The starting design is a 71-residue minibinder that lays its fourth strand alongside a strand of its target, a histidine phosphatase family protein from Tsukamurella. All structures and binding effects described here are computed, not measured.

Target sequence: MTVLALMRHGEAGMSIPDEVRPITENGRYQARRSAEWLAEQGLEPDHALVSFARRTVETFHATGLRCPMTATEELYECPGRRVLDEINGVPGDVPVLLVVAHFPGLPEAAAELDPRAELPGFSPGTVVLLDLDDGPATPGSGRLRAWFTP

Starting binder: MEIPVDTTRVYTIKVVRPEGVIFRTDALISRKRLLETGWLQVLARDVRTGKRKEFMALDPAPLIVEPAKHQ

Co-folded model of the target and the binder:
């Protein structure tokens, strides 16, 4: 069983092209707060799967987490179905998987995993925890555990 | 610190845990660096999909980079 943490990147500034938009000082603070909350939940991510964008990568680093990270273009502003596909591409038994990505793909993925959940608004830095069933991440295979908005 | 890499050679990049391999990617590497923060960074392009990937690990042991075994 995997604990899935879905985190929206911290507040981002403006830039062109979109993929190089940096997070703001407040965005860094948001990432730090959300990581502190994860630690308060007794969770230490074993791997981070991150969108290939400056703001999502900067968010991961601002968390201060020390787990290995893989950034991929497949997660860049993708719909929720793609988020699930990327989660399912992680082989084996990662106990705690962190995904740092974007709105609206993250709430879409969460809603597919737990259709009955009352999800937060996913403002910047929000992190949502789901307990996943053994096997593939498929519609209905998750249960919302908790969430935090920094 | 820049770490020399042959940008024309395909490498197998593995992200590993004590329990096994988390990711395995065959890629062309554009850059390999040991950052002042201690993170090992590998910037790569997946040869099967053409998509860019970035791998980072704080301890070099979780990130294995070796020439691909192709015939």
């Amino acid at each position: 069983m995997t604990v899935l943490a879905l985190m929206r990147h911290g507040e981002a500034g403006m830039s062109i092209p979109d993929e190089v938009r940096p997070i703001t000082e407040n965005g860094r603070y948001q990432a730090r707060r959300s990581a502190e909350w994860l630690a308060e939940q007794g969770l230490e991510p074993d791997h981070a799967l991150v969108s290939f964008a400056r703001r999502t990568v900067e968010t991961f680093h601002a968390t201060g987490l020390r787990c290995p990270m893989t950034a991929t273009e497949e997660l860049y502003e993708c719909p929720g179905r793609r988020v699930l596909d990327e989660i399912n591409g992680v082989p084996g038994d990662v106990p705690v998987l962190l995904v740092v990505a974007h709105f609206p793909g993250l709430p879409e993925a969460a809603a597919e995993l737990d259709p009955r959940a009352e999800l937060p608004g996913f403002s910047p830095g929000t992190v949502v925890l789901l307990d996943l069933d053994d096997g593939p991440a498929t519609p209905g295979s998750g249960r919302l555990r908790a969430w935090f908005t920094p | 610190m820049e770490i020399p890499v042959d940008t024309t050679r395909v490498y197998t990049i593995k992200v590993v845990r004590p329990e096994g391999v988390i990711f395995r990617t065959d890629a062309l590497i554009s850059r390999k660096r040991l950052l002042e923060t201690g993170w090992l960074q590998v910037l790569a392009r997946d040869v099967r999909t053409g998509k860019r990937k970035e791998f980072m690990a704080l301890d070099p042991a979780p990130l294995i980079v070796e020439p691909a075994k192709h015939q």

Binder Arg52, Glu54 and Met56 pair through backbone hydrogen bonds with target Glu73, Ala71 and Met69, while the binder's first three strands add side-chain contacts. Each mutant is made from the template, the best binder so far.

## Mutant 1: p.Arg52Lys

Binder Arg52 rests against target Phe52 and forms a salt bridge and hydrogen bonds with Glu73. Lysine here is expected to hurt, and the template stays. The mutant cannot be placed reliably, but since the charge is conserved, arginine's reach and flat guanidinium group probably matter.

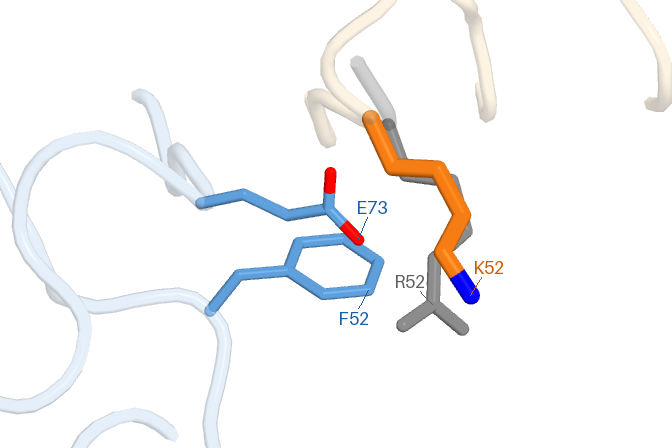
The p.Arg52Lys site, with the old side chain gray, the new one orange, and target Phe52 and Glu73 blue. Dashes in these pictures mark polar contacts in a single prediction; the discussion ignores those that don't recur across predictions.

## Mutant 2: p.Val15Ala

This mutation trims Val15, which touches target His47 and Pro68 from the binder's first strand. It ranks far lower, with no dependable binding mode. Losing two methyl groups may leave a gap in the interface.

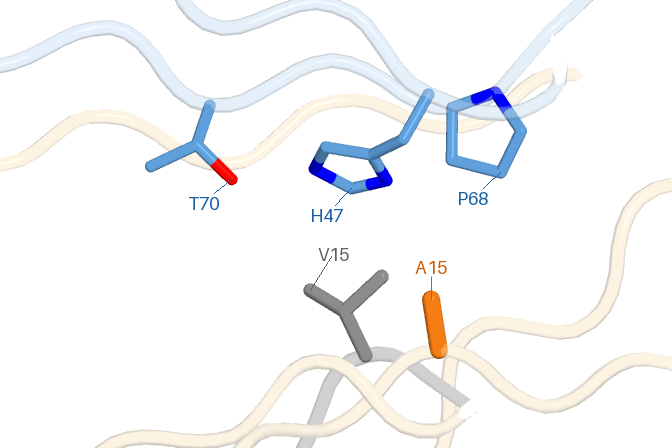
Binder p.Val15Ala beside target His47, Pro68 and Thr70.

## Mutant 3: p.Trp39Tyr

On the binder's third strand, Trp39 lies against target Phe60 and Arg66. Tyrosine is predicted to be strongly deleterious. The docking becomes uncertain, perhaps because a single ring cannot cover the surface that the indole does.

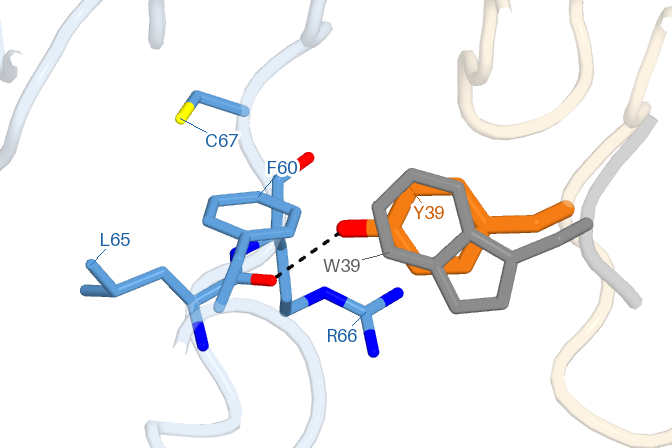
Target Phe60, Leu65, Arg66 and Cys67 around p.Trp39Tyr.

## Mutant 4: p.Phe23Gln

An amide replaces the ring of binder Phe23, which contacts target His47, Leu49, Thr70 and Val90 from the second strand. The mutation is expected to help, and this becomes the template.

Gln23 hydrogen-bonds to target His47 and Thr70, suggesting that these polar side chains are better served by a polar partner than by hydrophobic cover. Elsewhere, binder Ile22 reaches target Pro91, and binder Met56 leaves target His61.

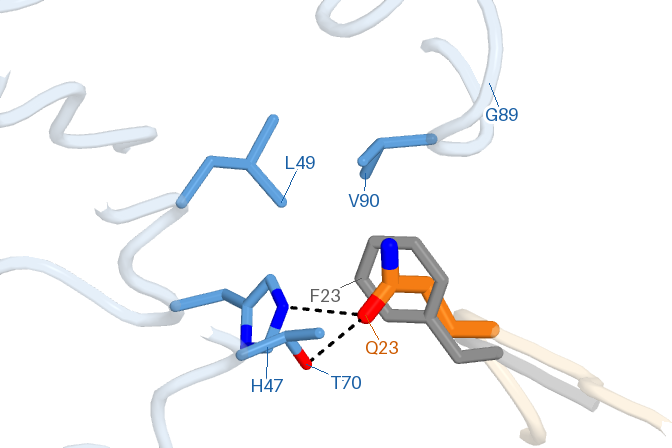
Binder p.Phe23Gln among target His47, Leu49, Thr70 and Val90.

## Mutant 5: p.Pro18Leu

Pro18 sits in a binder loop and has no persistent contact with the target. With leucine there, the design ranks far below the template and has no trustworthy placement. Contacts do not explain this, though proline may help shape the loop.

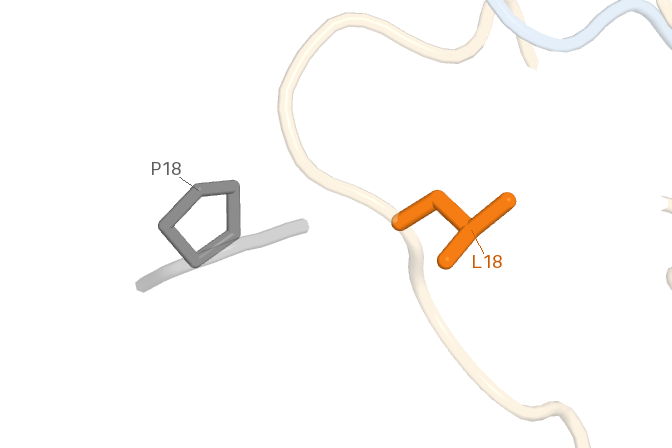
The p.Pro18Leu mutant laid onto the template's pose, with no target residue near enough to draw.

## Mutant 6: p.Met56Phe

Binder Met56 both touches target Met69 and pairs with its backbone. Phenylalanine is predicted to be deleterious. The ring keeps those interactions and adds target Val57 and His61, but the binder shifts. A rigid side chain may fit here only at the expense of the wider interface.

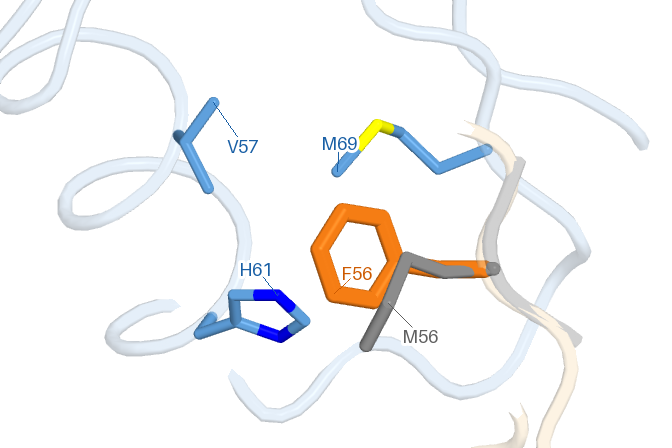
Binder p.Met56Phe facing target Val57, His61 and Met69.

## Mutant 7: p.Lys53Asn

Lys53, in the binder's pairing strand, leans on target Thr72. Asparagine is expected to hurt badly, and the modelled complex is unreliable. Shorter and less suited to a strand, it could both lose that contact and disturb the pairing.

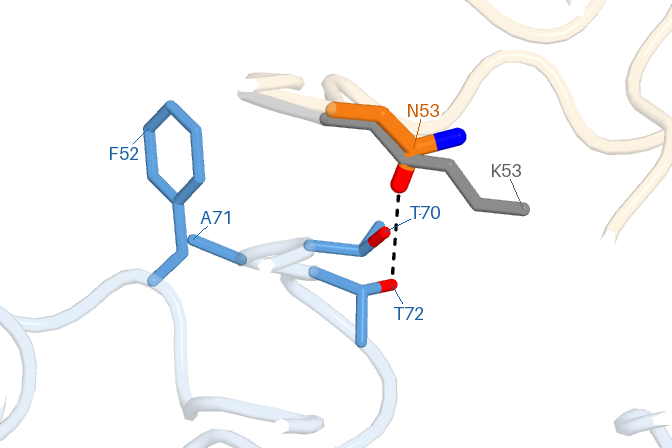
The p.Lys53Asn site with target Phe52, Thr70, Ala71 and Thr72.

## Mutant 8: p.Arg17Ser, p.Ile22Leu and p.Trp39Tyr

Binder Arg17 forms a salt bridge with target Asp46. The binder's Ile22 meets target His47, Pro91 and Val94, and its Trp39 meets Phe60 and Arg66. Changed together, they give a much lower rank and no clear docking. The tyrosine, already unfavorable alone, may be enough to explain this, so the other mutations cannot be judged.

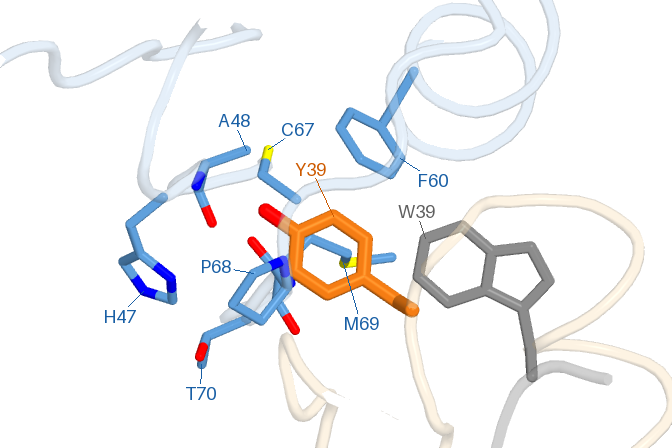
The p.Trp39Tyr site laid onto the template's pose, with target residues including His47, Phe60 and Pro68.

## Mutant 9: p.Glu54Leu

Binder Glu54 sits against target Phe52 while its backbone pairs with Ala71. The prediction for leucine is strongly deleterious. No secure arrangement emerges to show why, but hydrophobicity beside the aromatic ring is apparently not enough.

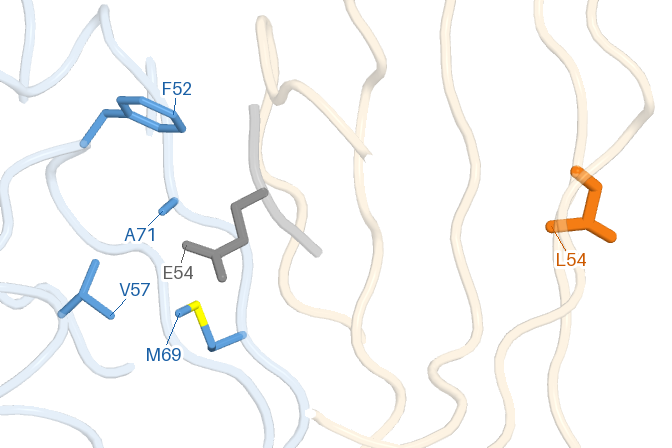
Binder p.Glu54Leu laid onto the template's pose, near target Phe52, Val57, Met69 and Ala71.

## Mutant 10: p.Glu54Ile

The same glutamate, next to target Phe52 and Ala71, now becomes isoleucine. This too ranks far lower, and the binder's position is uncertain. Beta-branched residues generally suit strands, yet that does not rescue the substitution in this template.

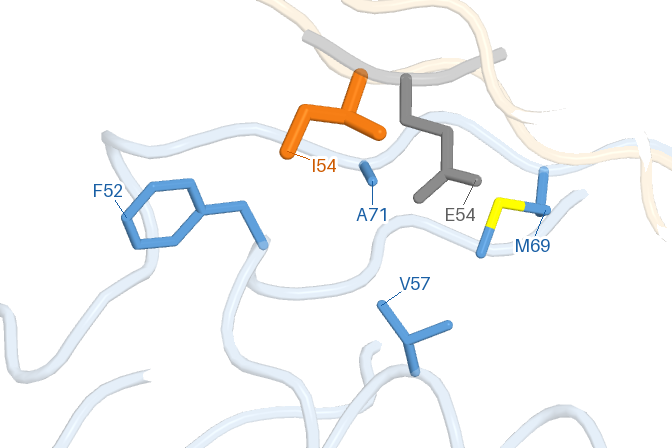
Target Phe52, Val57, Met69 and Ala71 around p.Glu54Ile.

## Mutant 11: p.Pro18Leu, p.Glu19Asp and p.Glu54Ile

Two binder loop residues without lasting target contacts, Pro18 and Glu19, change along with Glu54, the neighbor of target Phe52 and Ala71. The combination is predicted to be beneficial, and all three mutations enter the template.

Leu18 pairs with the backbone of target Asp46 and touches Cys67 and Pro68. Binder Asp19 contacts target Pro95 and makes a backbone hydrogen bond with Asp46, despite their like charges. Binder Ile54 keeps the strand pairing and lies against target Phe52 and Ala71. Meanwhile, binder Arg17 trades its salt bridge for hydrogen bonds to the backbone of target Pro91 and Asp93, and touches His47, which binder Val15 and Ile22 release.

Two of these mutations rank far lower alone, and p.Glu19Asp is not tested separately. The gain therefore seems to depend on context, possibly a rearranged loop.

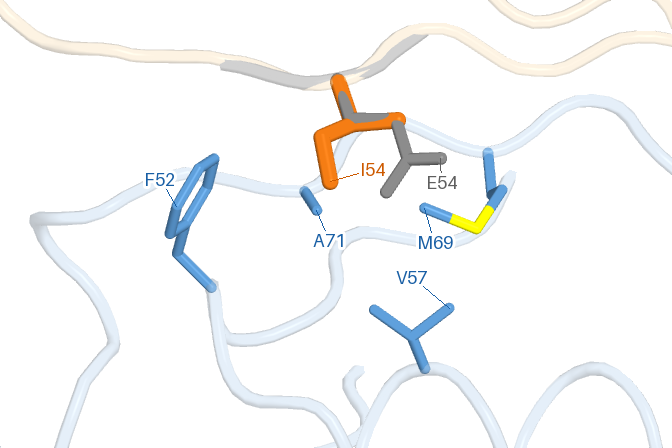
The triple mutant's p.Glu54Ile with target Phe52, Val57, Met69 and Ala71.

## Mutant 12: p.Pro62Lys

Binder Pro62, in the loop beyond the pairing strand, has no regular partner on the target. The lysine mutant ranks higher and is carried forward.

Lys62 reaches target Pro68. Binder Val15 regains target His47, and binder Arg17 gives up its recent contacts to restore the salt bridge with target Asp46. Either the added packing or a freer loop could be responsible.

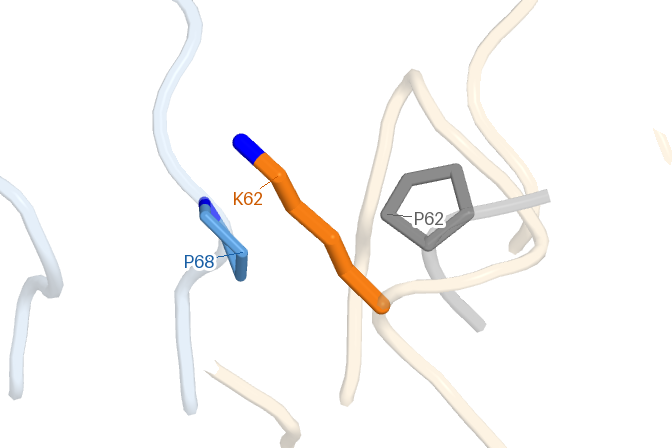
Binder p.Pro62Lys next to target Pro68.

## Mutant 13: p.Ile22Leu, p.Arg52Phe and p.Ile54Val

Binder Ile22 now touches target His47 and Val94. Binder Arg52 and Ile54 share target Phe52 and bond to Glu73 and Ala71, respectively. This set of mutations is expected to hurt severely.

Leu22 adds a contact with target Asp46, and Val54 keeps isoleucine's partners. The new phenylalanine still touches target Glu73 but loses the salt bridge, hydrogen bonds and contact with target Phe52, while binder Lys51 also leaves Glu73. Losing arginine is the likeliest cause, although this mutant does not isolate it.

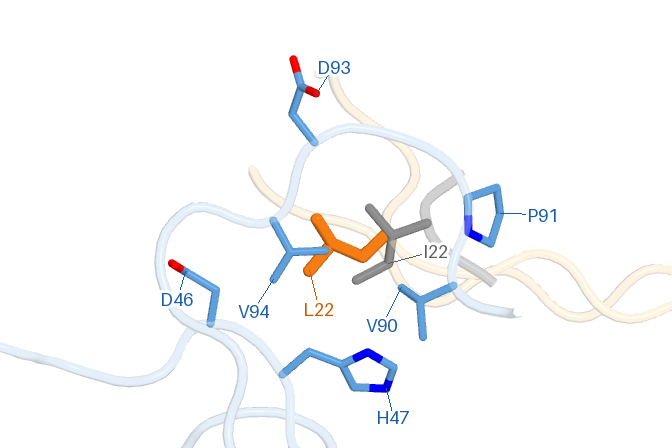
The p.Ile22Leu site with target residues including Asp46, His47 and Val94.

## Mutant 14: p.Phe55Leu

Phe55 covers target Thr70 from the binder's pairing strand. Leucine ranks much lower and yields no convincing complex. The broad ring may supply packing that a smaller aliphatic group cannot.

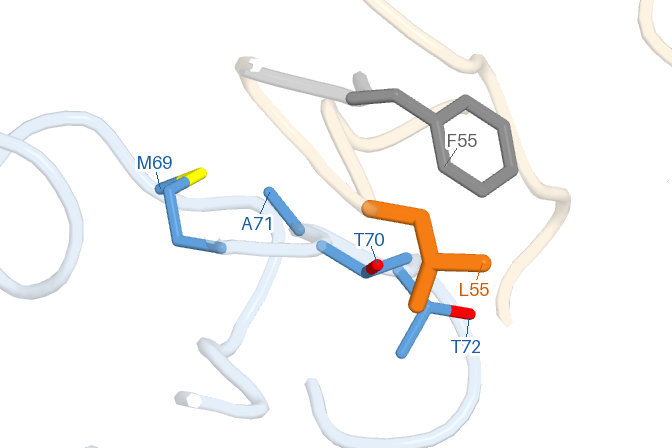
Binder p.Phe55Leu laid onto the template's pose, beside target Met69, Thr70, Ala71 and Thr72.

## Mutant 15: p.Arg17Gln

Binder Arg17 contacts target Pro95 and forms its salt bridge with Asp46. Glutamine is predicted to be neutral, so the template is retained. Gln17 hydrogen-bonds to the backbone of Asp46, which may offset the lost charge pair. Binder Leu18 also gains target Pro95, while binder Ala57 loses target Pro68.

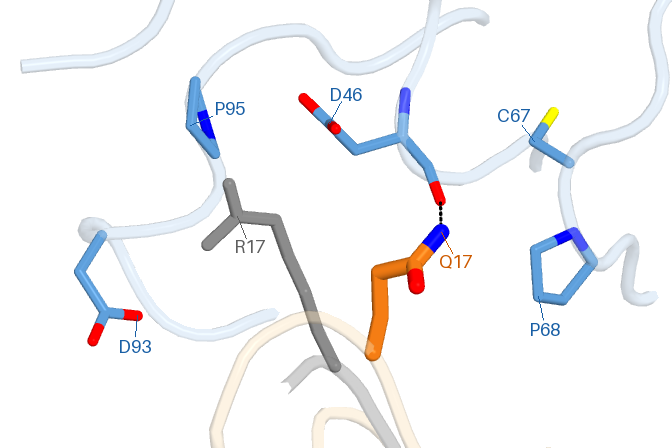
Target Asp46, Cys67, Pro68, Asp93 and Pro95 around p.Arg17Gln.

## Mutant 16: p.Phe55Pro

Proline replaces the binder ring that lies over target Thr70. It is predicted to be highly deleterious, and the binding mode is unresolved. As with leucine, the missing ring is a plausible cause, and proline may also distort the strand.

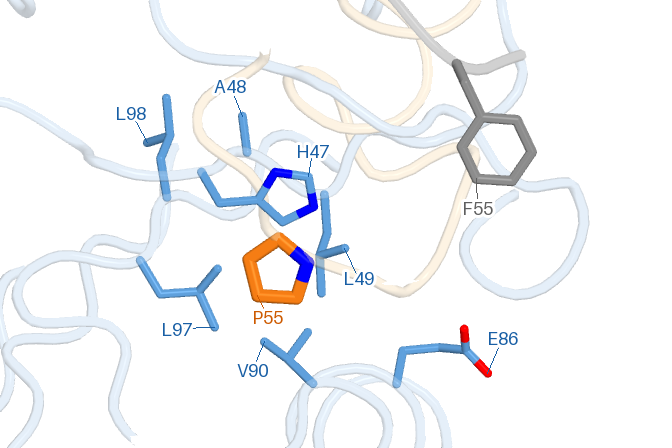
Binder p.Phe55Pro laid onto the template's pose, with target residues including His47, Leu49 and Val90.

## What the predictions favor

The best design is mutant 12, which ranks far above the start and carries p.Pro18Leu, p.Glu19Asp, p.Phe23Gln, p.Glu54Ile and p.Pro62Lys.

Final binder: MEIPVDTTRVYTIKVVRLDGVIQRTDALISRKRLLETGWLQVLARDVRTGKRKIFMALDPAKLIVEPAKHQ

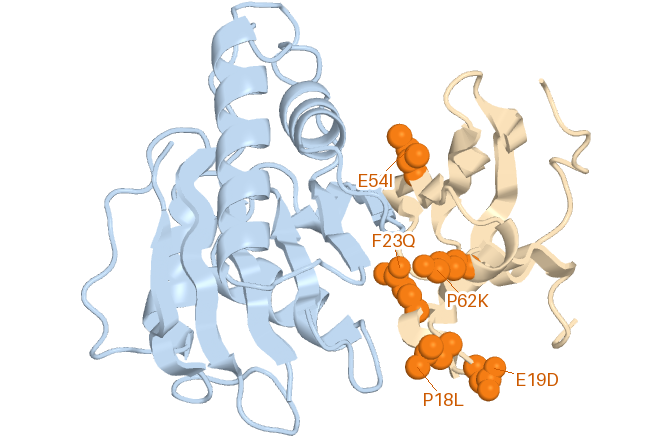
The final complex, with the target pale blue, the binder pale orange, and side chains that differ from the start as orange spheres.

The predictions favor a binder strand paired with target Met69, Ala71 and Glu73. Along it, they prefer arginine at 52 for target Phe52 and Glu73, lysine at 53 over Thr72, phenylalanine at 55 over Thr70, and flexible methionine at 56 against Met69.

Around that strand, they favor valine at binder position 15 against target His47 and Pro68, tryptophan at 39 against Phe60 and Arg66, a hydrogen-bonding glutamine at 23 for His47 and Thr70, and lysine at 62 near Pro68. Position 17 accepts either arginine or glutamine beside target Asp46.

They disfavor smaller side chains at binder positions 15, 39, 53 and 55, replacing Arg52, a phenyl ring at 56, and proline in the pairing strand. Leu18 and Ile54 are favored only as a set with Asp19, so the three are best kept together.